The most distinctive residue of this site is an aspartate in a loop between two strands, flanked by a histidine and a second aspartate. It belongs to inosine-5'-monophosphate dehydrogenase from Methanosarcinales, and the binder facing it was an antibody Fv.

Target sequence: MKIKEIMTKDVICCSPDDPVKHVSQLLRENKISGIPVVHDDKVVGIITGKDILKLLEVPEKNTMLWLPSPFEVIEVPIRELINWEEAKHALDDVGIKKASEIMSQPVITASPENSLEAVASKMVKHNVNRIPIVEDGHLVGIITRQNVIAGLSLSDNGNSMDEE

Starting design: VH: EVQLQQSGPVLVKPGASVKISCKASGYTFTKYDMHWVRQSNGKSLEWIGRIEPNYGYTSYKHNFKDKASLTVDKSSSTAYMELHSLTSEDSAVYYCARGSRAYWGQGTTLTVSS VL: QAVVTQESALTTSPGETVTLTCRSSTGAVTTNNYVNWVQEKPDHLFTGLIAGTSYRLPGVPARFSGSLIGDKAALTITGAQTEDEAIYFCALDYNFQWVFGGGTKLTVL

The predicted pose of the binder on its target:
């Protein structure tokens, strides 16, 4: 089974120059946990909710951080340390950072012609939950662990002897 | 259908400034960087810099940082390069090129002569 | 600073297959370098041929193809024609900055 048969083709992506606030809104509105960063049709990075959470980590000086409604996904124990002035400044700082400043690089990618097993192996090897699918330098899809698991269910209806 | 139409040839004296335009059509202007390149007589192509047209961010090759200024007008889908403090060594053909799929303008000949 | 190297000149005959190469000083050329090939004809007429390693632009004859061969990018002209006599440049993308090769002058006799 090839990845092009099970990948998500309508990929939500962002630009390296997009504000993190915009990226956070895309993640929330589309109910996705990771988004490719695309520049001139090239996948240059990927941003996950974890990457955004790292921006909100209090420095070792224990700065409190309050997270108002635009960052619903970021409701973590750090609320106990938040005060009004620090929370206000931290949100402003997060909102103006660019996607390029927080994205993960290098990006692990795969081809739409790769097998399901090859992509699953890449996910495990690189400890990633999603892989952008690229053809001739262009983003054509994205595959998640959930897509892989669903694809294994469909593949079991096929001839497993062809896997070799 | 992608077209990059540049302004016409320019003849100027040393020390002048010039502004070259590059009007884009056939695609969403803000989706792709605009790059600028020059070719001096008998020389290879030199990359000058690029501009991201949605937010206006620029980057330049080091030796062009004080020579070129890149801007865009999103309403007219036009990129501009202003060249400063021109010398005869700046005489060249200047091209705009889209950041993806190798679409190039027709070139603008700049002659700096005293 | 990356240096991109091309053959300075190549000669071929109509109907023959010729391959132009593009090498990077920083290592093997990969799809992440988004190789572009452009053709320069007289009077500084530049025409894009190949984008992103192997994508042939609309209107470009099928005899032009792009690939990676070993550590280099390659432009192959299968069945060269007399109008293919031109200078061919490759460009490599390094973090949104372009580096051009010196160009290959192709003569078709």
């Amino acid at each position: 089974m090839k990845i092009k048969e099970i990948m998500t083709k309508d990929v939500i992506c962002c630009s390296p120059d997009d504000p993190v606030k915009h990226v956070s809104q895309l993640l929330r509105e589309n109910k996705i946990s990771g988004i490719p960063v695309v520049h001139d049709d090239k996948v240059v990075g990927i941003i996950t909710g974890k990457d955004i959470l790292k921006l909100l980590e209090v420095p070792e000086k224990n700065t409190m951080l309050w997270l108002p409604s635009p960052f619903e996904v970021i409701e973590v124990p750090i609320r106990e340390l938040i005060n009004w002035e620090e929370a206000k400044h931290a949100l402003d700082d997060v909102g103006i950072k660019k996607a390029s400043e927080i994205m993960s690089q290098p990006v692990i990618t795969a081809s739409p012609e790769n097998s399901l097993e090859a992509v699953a192996s890449k996910m495990v090897k690189h400890n990633v939950n999603r892989i952008p699918i690229v053809e001739d330098g262009h983003l054509v899809g994205i595959i998640t662990r959930q897509n892989v698991i669903a694809g294994l269910s469909l593949s079991d209806n096929g001839n497993s002897m062809d896997e070799e | 259908e992608v077209q990059l139409q540049q302004s016409g040839p320019v003849l100027v004296k040393p020390g002048a400034s010039v502004k070259i335009s590059c009007k884009a059509s056939g695609y969403t202007f803000t989706k792709y960087d605009m790059h600028w390149v020059r070719q001096s007589n008998g020389k290879s192509l030199e990359w000058i810099g690029r501009i991201e047209p949605n937010y206006g961010y620029t980057s330049y090759k080091h030796n062009f940082k004080d020579k070129a200024s890149l801007t865009v007008d999103k309403s007219s889908s036009t990129a501009y390069m202003e060249l400063h403090s021109l010398t005869s060594e700046d005489s060249a053909v200047y091209y705009c090129a889209r950041g993806s799929r190798a679409y190039w303008g027709q070139g603008t000949t700049l002659t700096v002569s005293s | 600073q990356a240096v991109v190297t091309q053959e300075s000149a190549l000669t071929t005959s109509p109907g023959e297959t010729v391959t132009l190469t593009c090498r990077s000083s920083t290592g093997a050329v990969t799809t992440n370098n988004y190789v572009n090939w452009v053709q320069e004809k007289p009077d500084h007429l530049f025409t894009g041929l190949i984008a992103g390693t192997s994508y042939r632009l609309p209107g470009v004859p099928a005899r032009f193809s792009g690939s990676l061969i070993g550590d280099k990018a390659a432009l192959t002209i299968t069945g060269a024609q007399t109008e293919d006599e031109a200078i061919y440049f490759c460009a490599l993308d390094y973090n949104f900055q372009w580096v051009f090769g010196g160009g290959t002058k192709l003569t078709v006799l």

The structures were all computed, and each mutation's effect came from comparing predicted interfaces, with nothing measured. Binder residues are marked HC (heavy chain) or LC (light chain) and numbered sequentially along each chain, rather than by an antibody scheme.

At the start, HC CDR-H1 and CDR-H3 met that aspartate, target Asp40, and its neighbour Asp41. HC CDR-H2 covered another acidic pair, target Asp17 and Asp18, while the LC reached target Lys42, Val44 and Asp136.

## HC Asp33

The first mutant changed HC aspartate 33 to serine. The aspartate had hydrogen-bonded to target His39 and made a backbone hydrogen bond with target Asp40, but its charge lay close to that of Asp40.

The mutation was predicted to be beneficial, giving a new lead. HC Ser33 kept the backbone bond and added a hydrogen bond to target Asp40, while HC Glu52 picked up target His39. A neutral hydroxyl probably replaced repulsion with a useful partner.

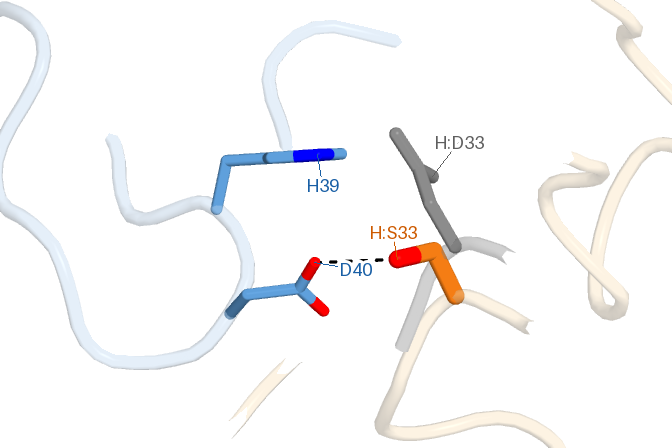
HC aspartate 33 to serine beside target His39 and Asp40, with the old side chain gray, the new one orange and target residues blue. The close-ups each come from a single predicted structure, whose polar contacts are dashed; the discussion ignores those that don't recur across predictions.

## HC Ser100

In CDR-H3, HC serine 100 to arginine replaced a residue that rested against target Asp40 and hydrogen-bonded to Asp41.

This mutant ranked far lower, and the model could not place it reliably. A positive charge looks attractive beside aspartates, but arginine may simply have been too large here.

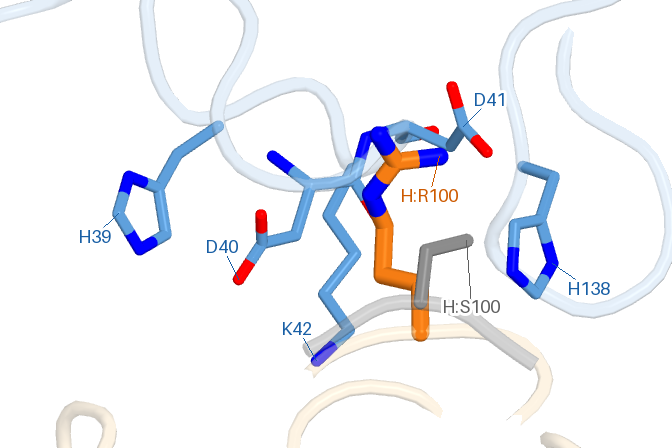
HC serine 100 to arginine, overlaid on the earlier pose near target Asp40, Asp41 and His138.

## LC Ser54

LC serine 54 to threonine added a methyl group to a CDR-L2 residue that hydrogen-bonded to target Asp136.

Predicted affinity was lower, so the serine stayed. The threonine made no lasting contact, and LC Tyr34 lost touch with target Gly137. The branched side chain may have struggled to aim its hydroxyl the same way.

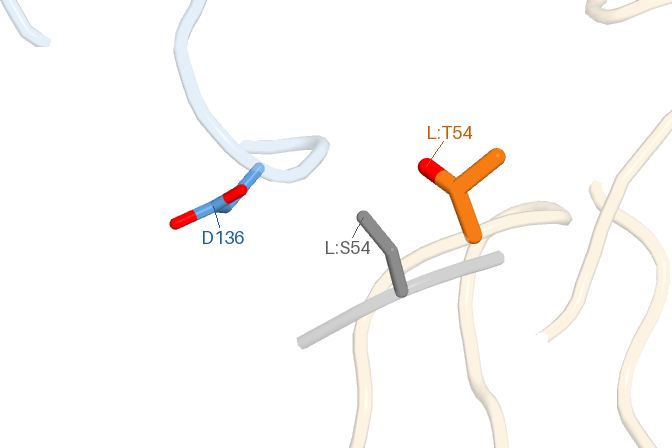
LC serine 54 to threonine near target Asp136.

## HC Ser33 and LC Tyr34

This mutant paired HC serine 33 to arginine with LC tyrosine 34 to asparagine. The serine had bonded to target Asp40, and the tyrosine had lain against target Lys42 and Gly137.

The pair came out far behind in the prediction, with no dependable binding mode. Crowding at target Asp40 and loss of the aromatic ring were both plausible causes.

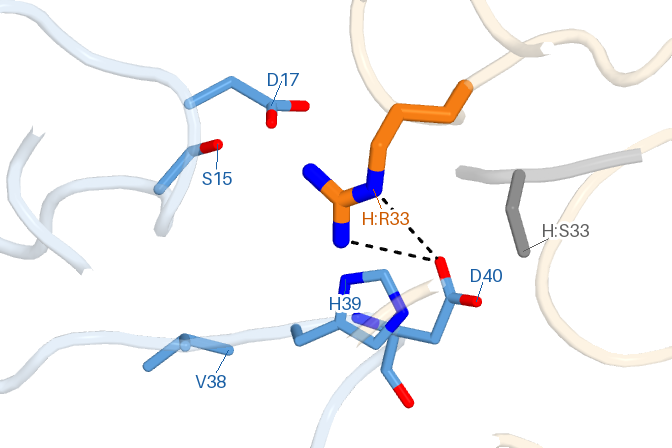
HC serine 33 to arginine among target Asp17, His39 and Asp40.

## HC Ser100 and LC Gly52

Next came HC serine 100 to aspartate with LC glycine 52 to tyrosine. The serine contacted target Asp40 and Asp41, while the glycine just grazed target Asp136 and His138.

The combination was predicted to be strongly deleterious, and its placement was uncertain. The new carboxylate could have repelled the target's aspartates, or the tyrosine could have lacked room.

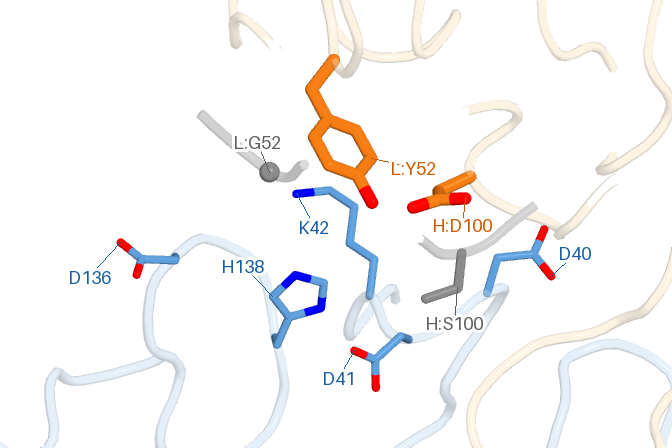
HC serine 100 to aspartate and LC glycine 52 to tyrosine, with target Asp40, Asp41, Asp136 and His138.

## HC Tyr55 and LC Leu57

HC tyrosine 55 to lysine was combined with LC leucine 57 to asparagine. The tyrosine had covered target Asp17, Asp18 and Pro19, hydrogen-bonding to Asp18. The leucine had no regular target partner.

This mutant was predicted to bind more tightly and became the current lead. The pose shifted, and HC Lys55 formed a salt bridge with target Asp18, while LC Asn57 stayed out of contact. Salt bridges also appeared from HC Lys31 to target Asp41 and from HC Arg50 to target Asp17. HC Glu52 traded target His39 for Ser15, and HC Ser100 lost its bond to target Asp41. Better charge matching was the likely explanation, although neither mutation was tested alone.

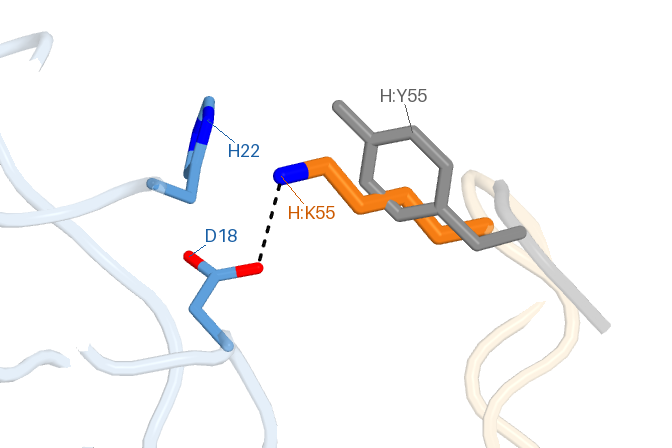
HC tyrosine 55 to lysine near target Asp18 and His22, with the old binder overlaid on the new pose.

## HC Arg50 and LC Tyr34

HC arginine 50 to glycine came with LC tyrosine 34 to glutamine. The arginine had paired with target Asp17 and leaned on His39, and the tyrosine had packed against target Lys42 and Val44.

The mutant ranked lower than the current lead. The glycine had no steady contact, the glutamine only brushed target Lys42, and HC Tyr32 lost its hydrogen bond to target Asp41. Losing the salt bridge, the aromatic packing or both probably outweighed a new backbone bond from HC Lys31 to target Asp41.

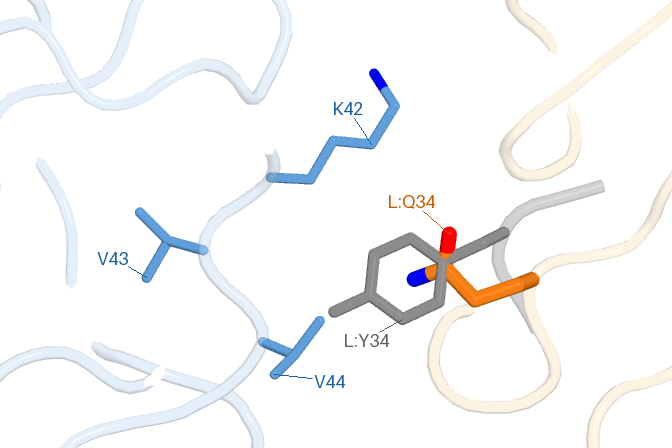
LC tyrosine 34 to glutamine beside target Lys42, Val43 and Val44.

## HC Glu52

HC glutamate 52 to aspartate shortened a side chain that hydrogen-bonded to target Ser15 but sat near the like charge of Asp17.

The mutation was predicted to be neutral and was not kept. The aspartate scarcely reached target Ser15, and HC Lys31 lost its salt bridge. Relief from repulsion may have offset those losses.

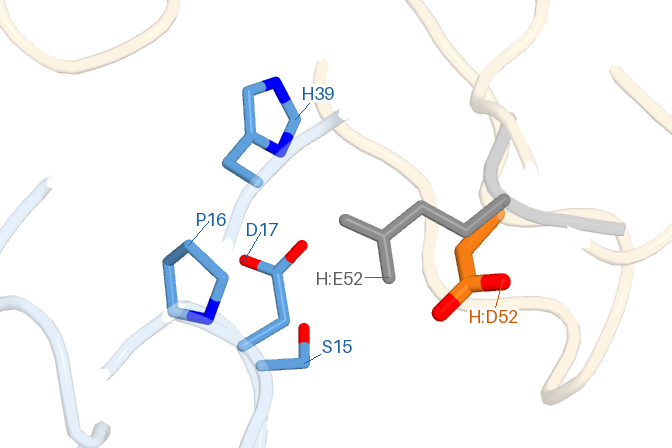
HC glutamate 52 to aspartate near target Ser15, Asp17 and His39.

## HC Lys31 and Ser33

In CDR-H1, HC lysine 31 to serine accompanied HC serine 33 to aspartate. The lysine had formed a salt bridge with target Asp41, and the serine had hydrogen-bonded to target Asp40.

Predicted affinity was far lower, and no trustworthy pose emerged. The starting design had docked with HC Asp33, so restoring it while also removing a positive charge may have left this loop too negative.

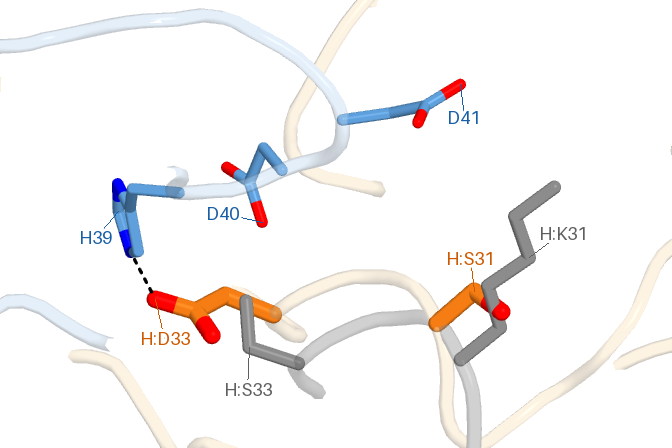
HC serine 33 to aspartate and HC lysine 31 to serine, facing target His39, Asp40 and Asp41.

## LC Phe96

LC phenylalanine 96 to aspartate altered a CDR-L3 residue nestled among target Pro16, His39, Val44, Ser100 and Met103.

The mutant was predicted to bind much more weakly. The aspartate hydrogen-bonded to target His39, but lost the other packing and brought its charge near Asp40. New polar contacts elsewhere, including a salt bridge from LC Asp93 to target Lys42, came with losses along the HC. This largely hydrophobic patch apparently needed a nonpolar partner.

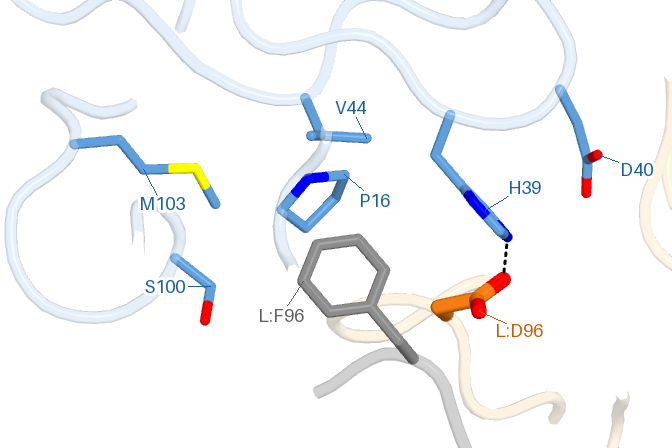
LC phenylalanine 96 to aspartate among target Pro16, His39, Asp40, Val44 and Met103.

## HC Lys55 and Gly99

HC lysine 55 to glutamine was tried with HC glycine 99 to isoleucine. The lysine had paired with target Asp18, whereas the glycine lightly touched target Asp40 and Lys42.

The result ranked far lower, with no convincing placement. Glutamine cannot form a salt bridge, and isoleucine may have crowded CDR-H3, but their effects could not be separated.

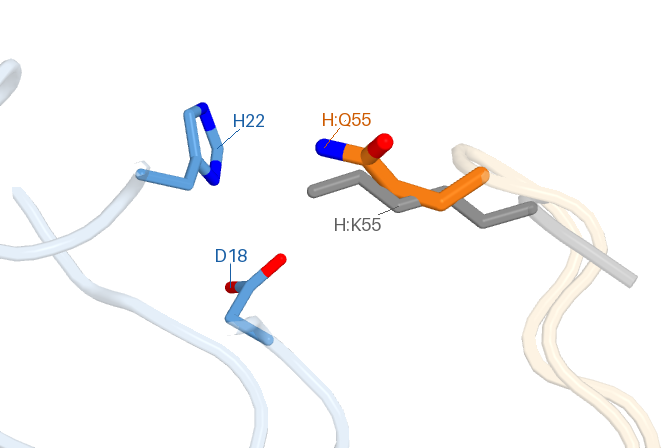
HC lysine 55 to glutamine near target Asp18 and His22.

## HC Glu52, Lys55, Gly99 and LC Asn33

This mutant combined HC glutamate 52 to aspartate, HC lysine 55 to tyrosine, HC glycine 99 to leucine and LC asparagine 33 to aspartate. The HC residues had contacted target Ser15, Asp18 and, lightly, Asp40 and Lys42, respectively. The asparagine had no steady partner.

Together they were predicted to be highly deleterious, leaving the pose unresolved. HC Asp52 had been neutral alone and HC Tyr55 had docked before, which made the bulky leucine a suspect, though an unproven one.

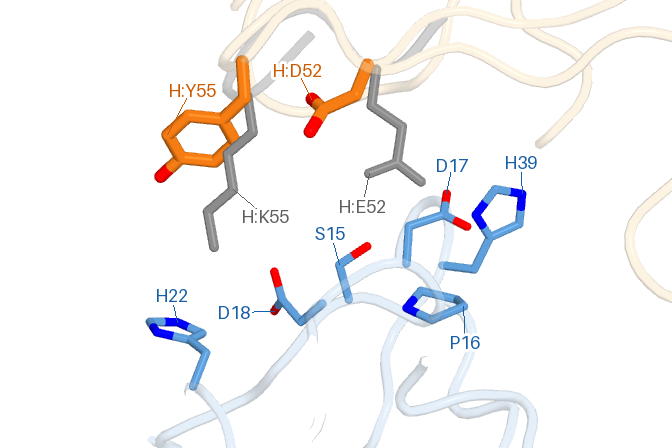
HC lysine 55 to tyrosine and HC glutamate 52 to aspartate, overlaid on the earlier pose near target Ser15, Asp17, Asp18 and His22.

## HC Ser100 and LC Asn32, Tyr55, Gln97

HC serine 100 to glycine joined LC asparagine 32 to arginine, LC tyrosine 55 to aspartate and LC glutamine 97 to arginine. The serine now only grazed target Asp40 and His138, as the asparagine did target Gln105. The tyrosine lay on target Asp136 and Gly137, and the glutamine made no regular contact.

This mutant came out ahead in the prediction and took over as the current lead. HC Gly100 made a backbone hydrogen bond with target Asp40, and LC Arg32 packed against and hydrogen-bonded to target Gln105. Neither LC Asp55 nor LC Arg97 held a contact. HC Lys31 swapped its salt bridge with target Asp41 for a backbone bond, and HC Arg101 lost its bond to target His138. The glycine's flexibility and the arginine's reach may each have helped.

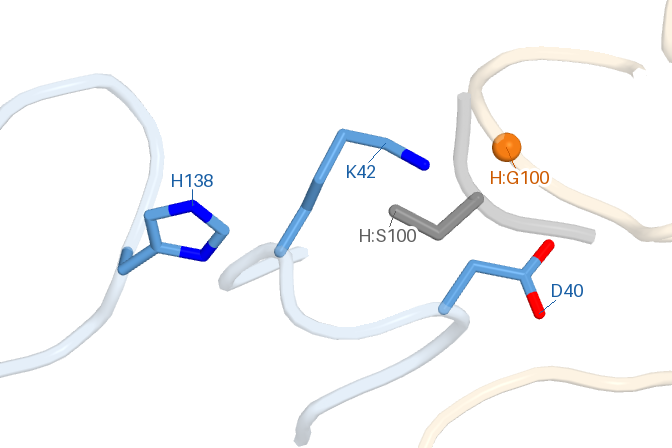
HC serine 100 to glycine beside target Asp40, Lys42 and His138.

## HC Gly99

HC glycine 99 to glutamine put a side chain on a residue that only skimmed target Asp40.

The mutant ranked far lower and could not be docked with confidence. Isoleucine, leucine and now a polar residue on its own had all accompanied that result, suggesting a lack of space or a backbone shape that required glycine.

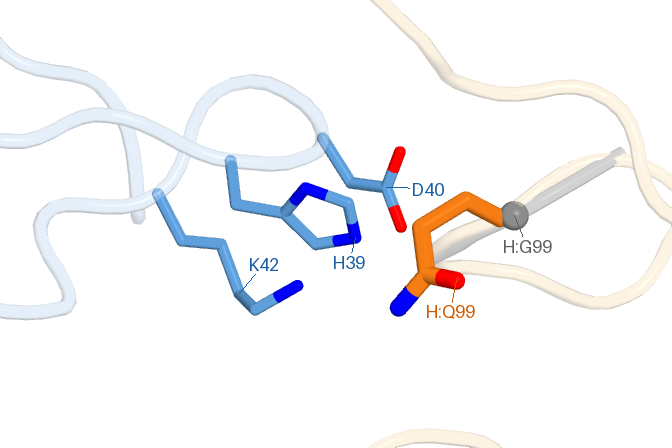
HC glycine 99 to glutamine, overlaid on the earlier pose near target His39, Asp40 and Lys42.

## HC Lys31, Lys55, Tyr57 and LC Tyr34

HC lysine 31 to arginine, HC lysine 55 to arginine and HC tyrosine 57 to arginine came with LC tyrosine 34 to serine. HC Lys31 had bonded to the target's Asp41 backbone, and HC Lys55 to target Asp18 and His22. HC Tyr57 had covered target Asp17 and Asp18, hydrogen-bonding to the latter, and LC Tyr34 had rested on target Lys42.

Predicted affinity was much lower. HC Arg31 and Arg57 formed salt bridges with target Asp41 and Asp18, respectively, but HC Arg55 kept only target His22 and LC Ser34 lost contact. The added salt bridges may have been poor compensation for the aromatic rings and the lysine's pairing.

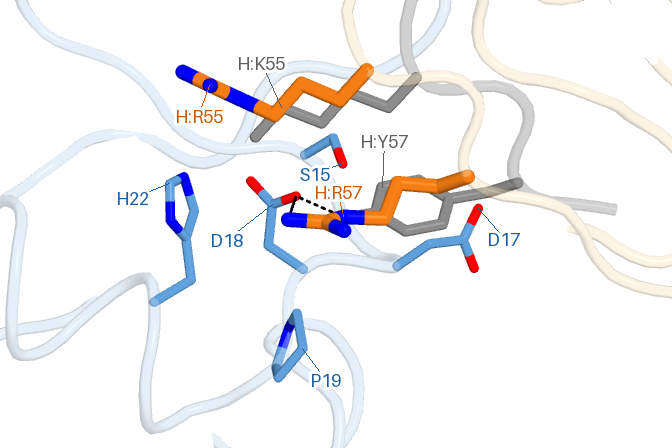
HC tyrosine 57 to arginine and HC lysine 55 to arginine, near target Asp17, Asp18 and His22.

## HC Arg50, Glu52, Gly99 and LC Asn95

HC arginine 50 to glutamine, HC glutamate 52 to threonine and HC glycine 99 to arginine were combined with LC asparagine 95 to aspartate. The arginine had engaged target Asp17 and His39, with the glutamate also near Asp17. The glycine and asparagine had just brushed target Asp40 and Ser100, respectively.

The mutant fell far behind in the prediction, without a credible pose. Replacing HC Gly99 might have been enough, although the loss of HC Arg50 could also have contributed.

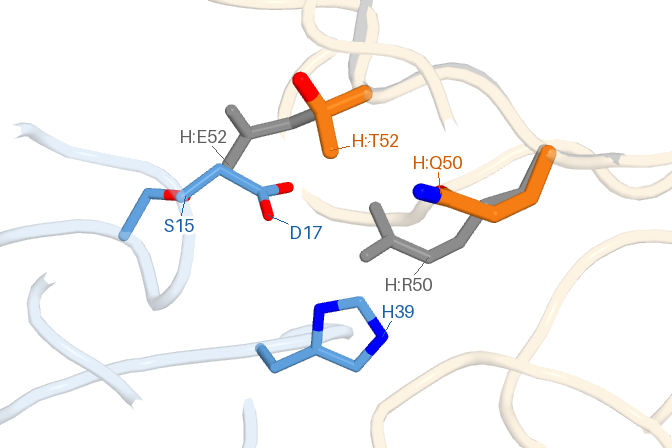
HC glutamate 52 to threonine and HC arginine 50 to glutamine, overlaid on the earlier pose near target Ser15, Asp17 and His39.

## What the predictions favor

The best design carried HC Ser33, Lys55 and Gly100 with LC Arg32, Asp55, Asn57 and Arg97. It ranked far higher than the start, with a confidently modelled interface.

Final design: VH: EVQLQQSGPVLVKPGASVKISCKASGYTFTKYSMHWVRQSNGKSLEWIGRIEPNKGYTSYKHNFKDKASLTVDKSSSTAYMELHSLTSEDSAVYYCARGGRAYWGQGTTLTVSS VL: QAVVTQESALTTSPGETVTLTCRSSTGAVTTRNYVNWVQEKPDHLFTGLIAGTSDRNPGVPARFSGSLIGDKAALTITGAQTEDEAIYFCALDYNFRWVFGGGTKLTVL

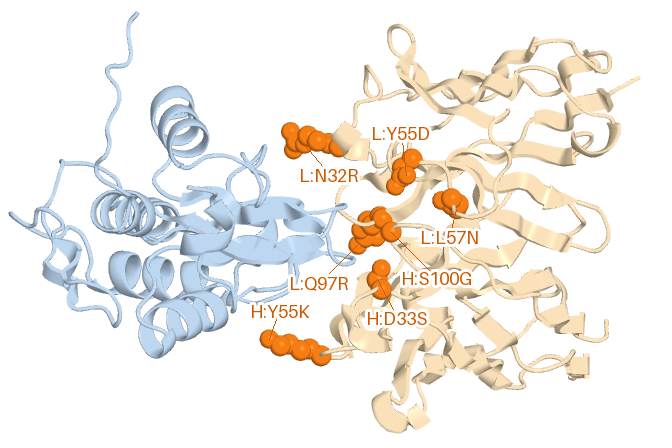
The whole final complex, with the target pale blue, the binder pale orange and side chains that differ from the start as orange spheres.

Around target Asp40, the predictions favor small, neutral residues: a hydroxyl at HC 33 and glycines at HC 99 and 100, with HC Tyr32 packing alongside. At target Asp17 and Asp18, they favor positive charges from HC Arg50 and Lys55, next to the ring of HC Tyr57. On the LC, the patch around target Val44 and Met103 suits a hydrophobic ring like Phe96, while target Lys42 suits Tyr34 and target Gln105 accepts the long, polar Arg32. Several of these preferences rest on combined mutations and are less certain.

The predictions argue against negative charge near target Asp40, bulk at HC 99 or 100, and giving up aromatic packing for polar contacts. Even on this acidic surface, positive charge appears to help only where it fits and preserves the packing around it.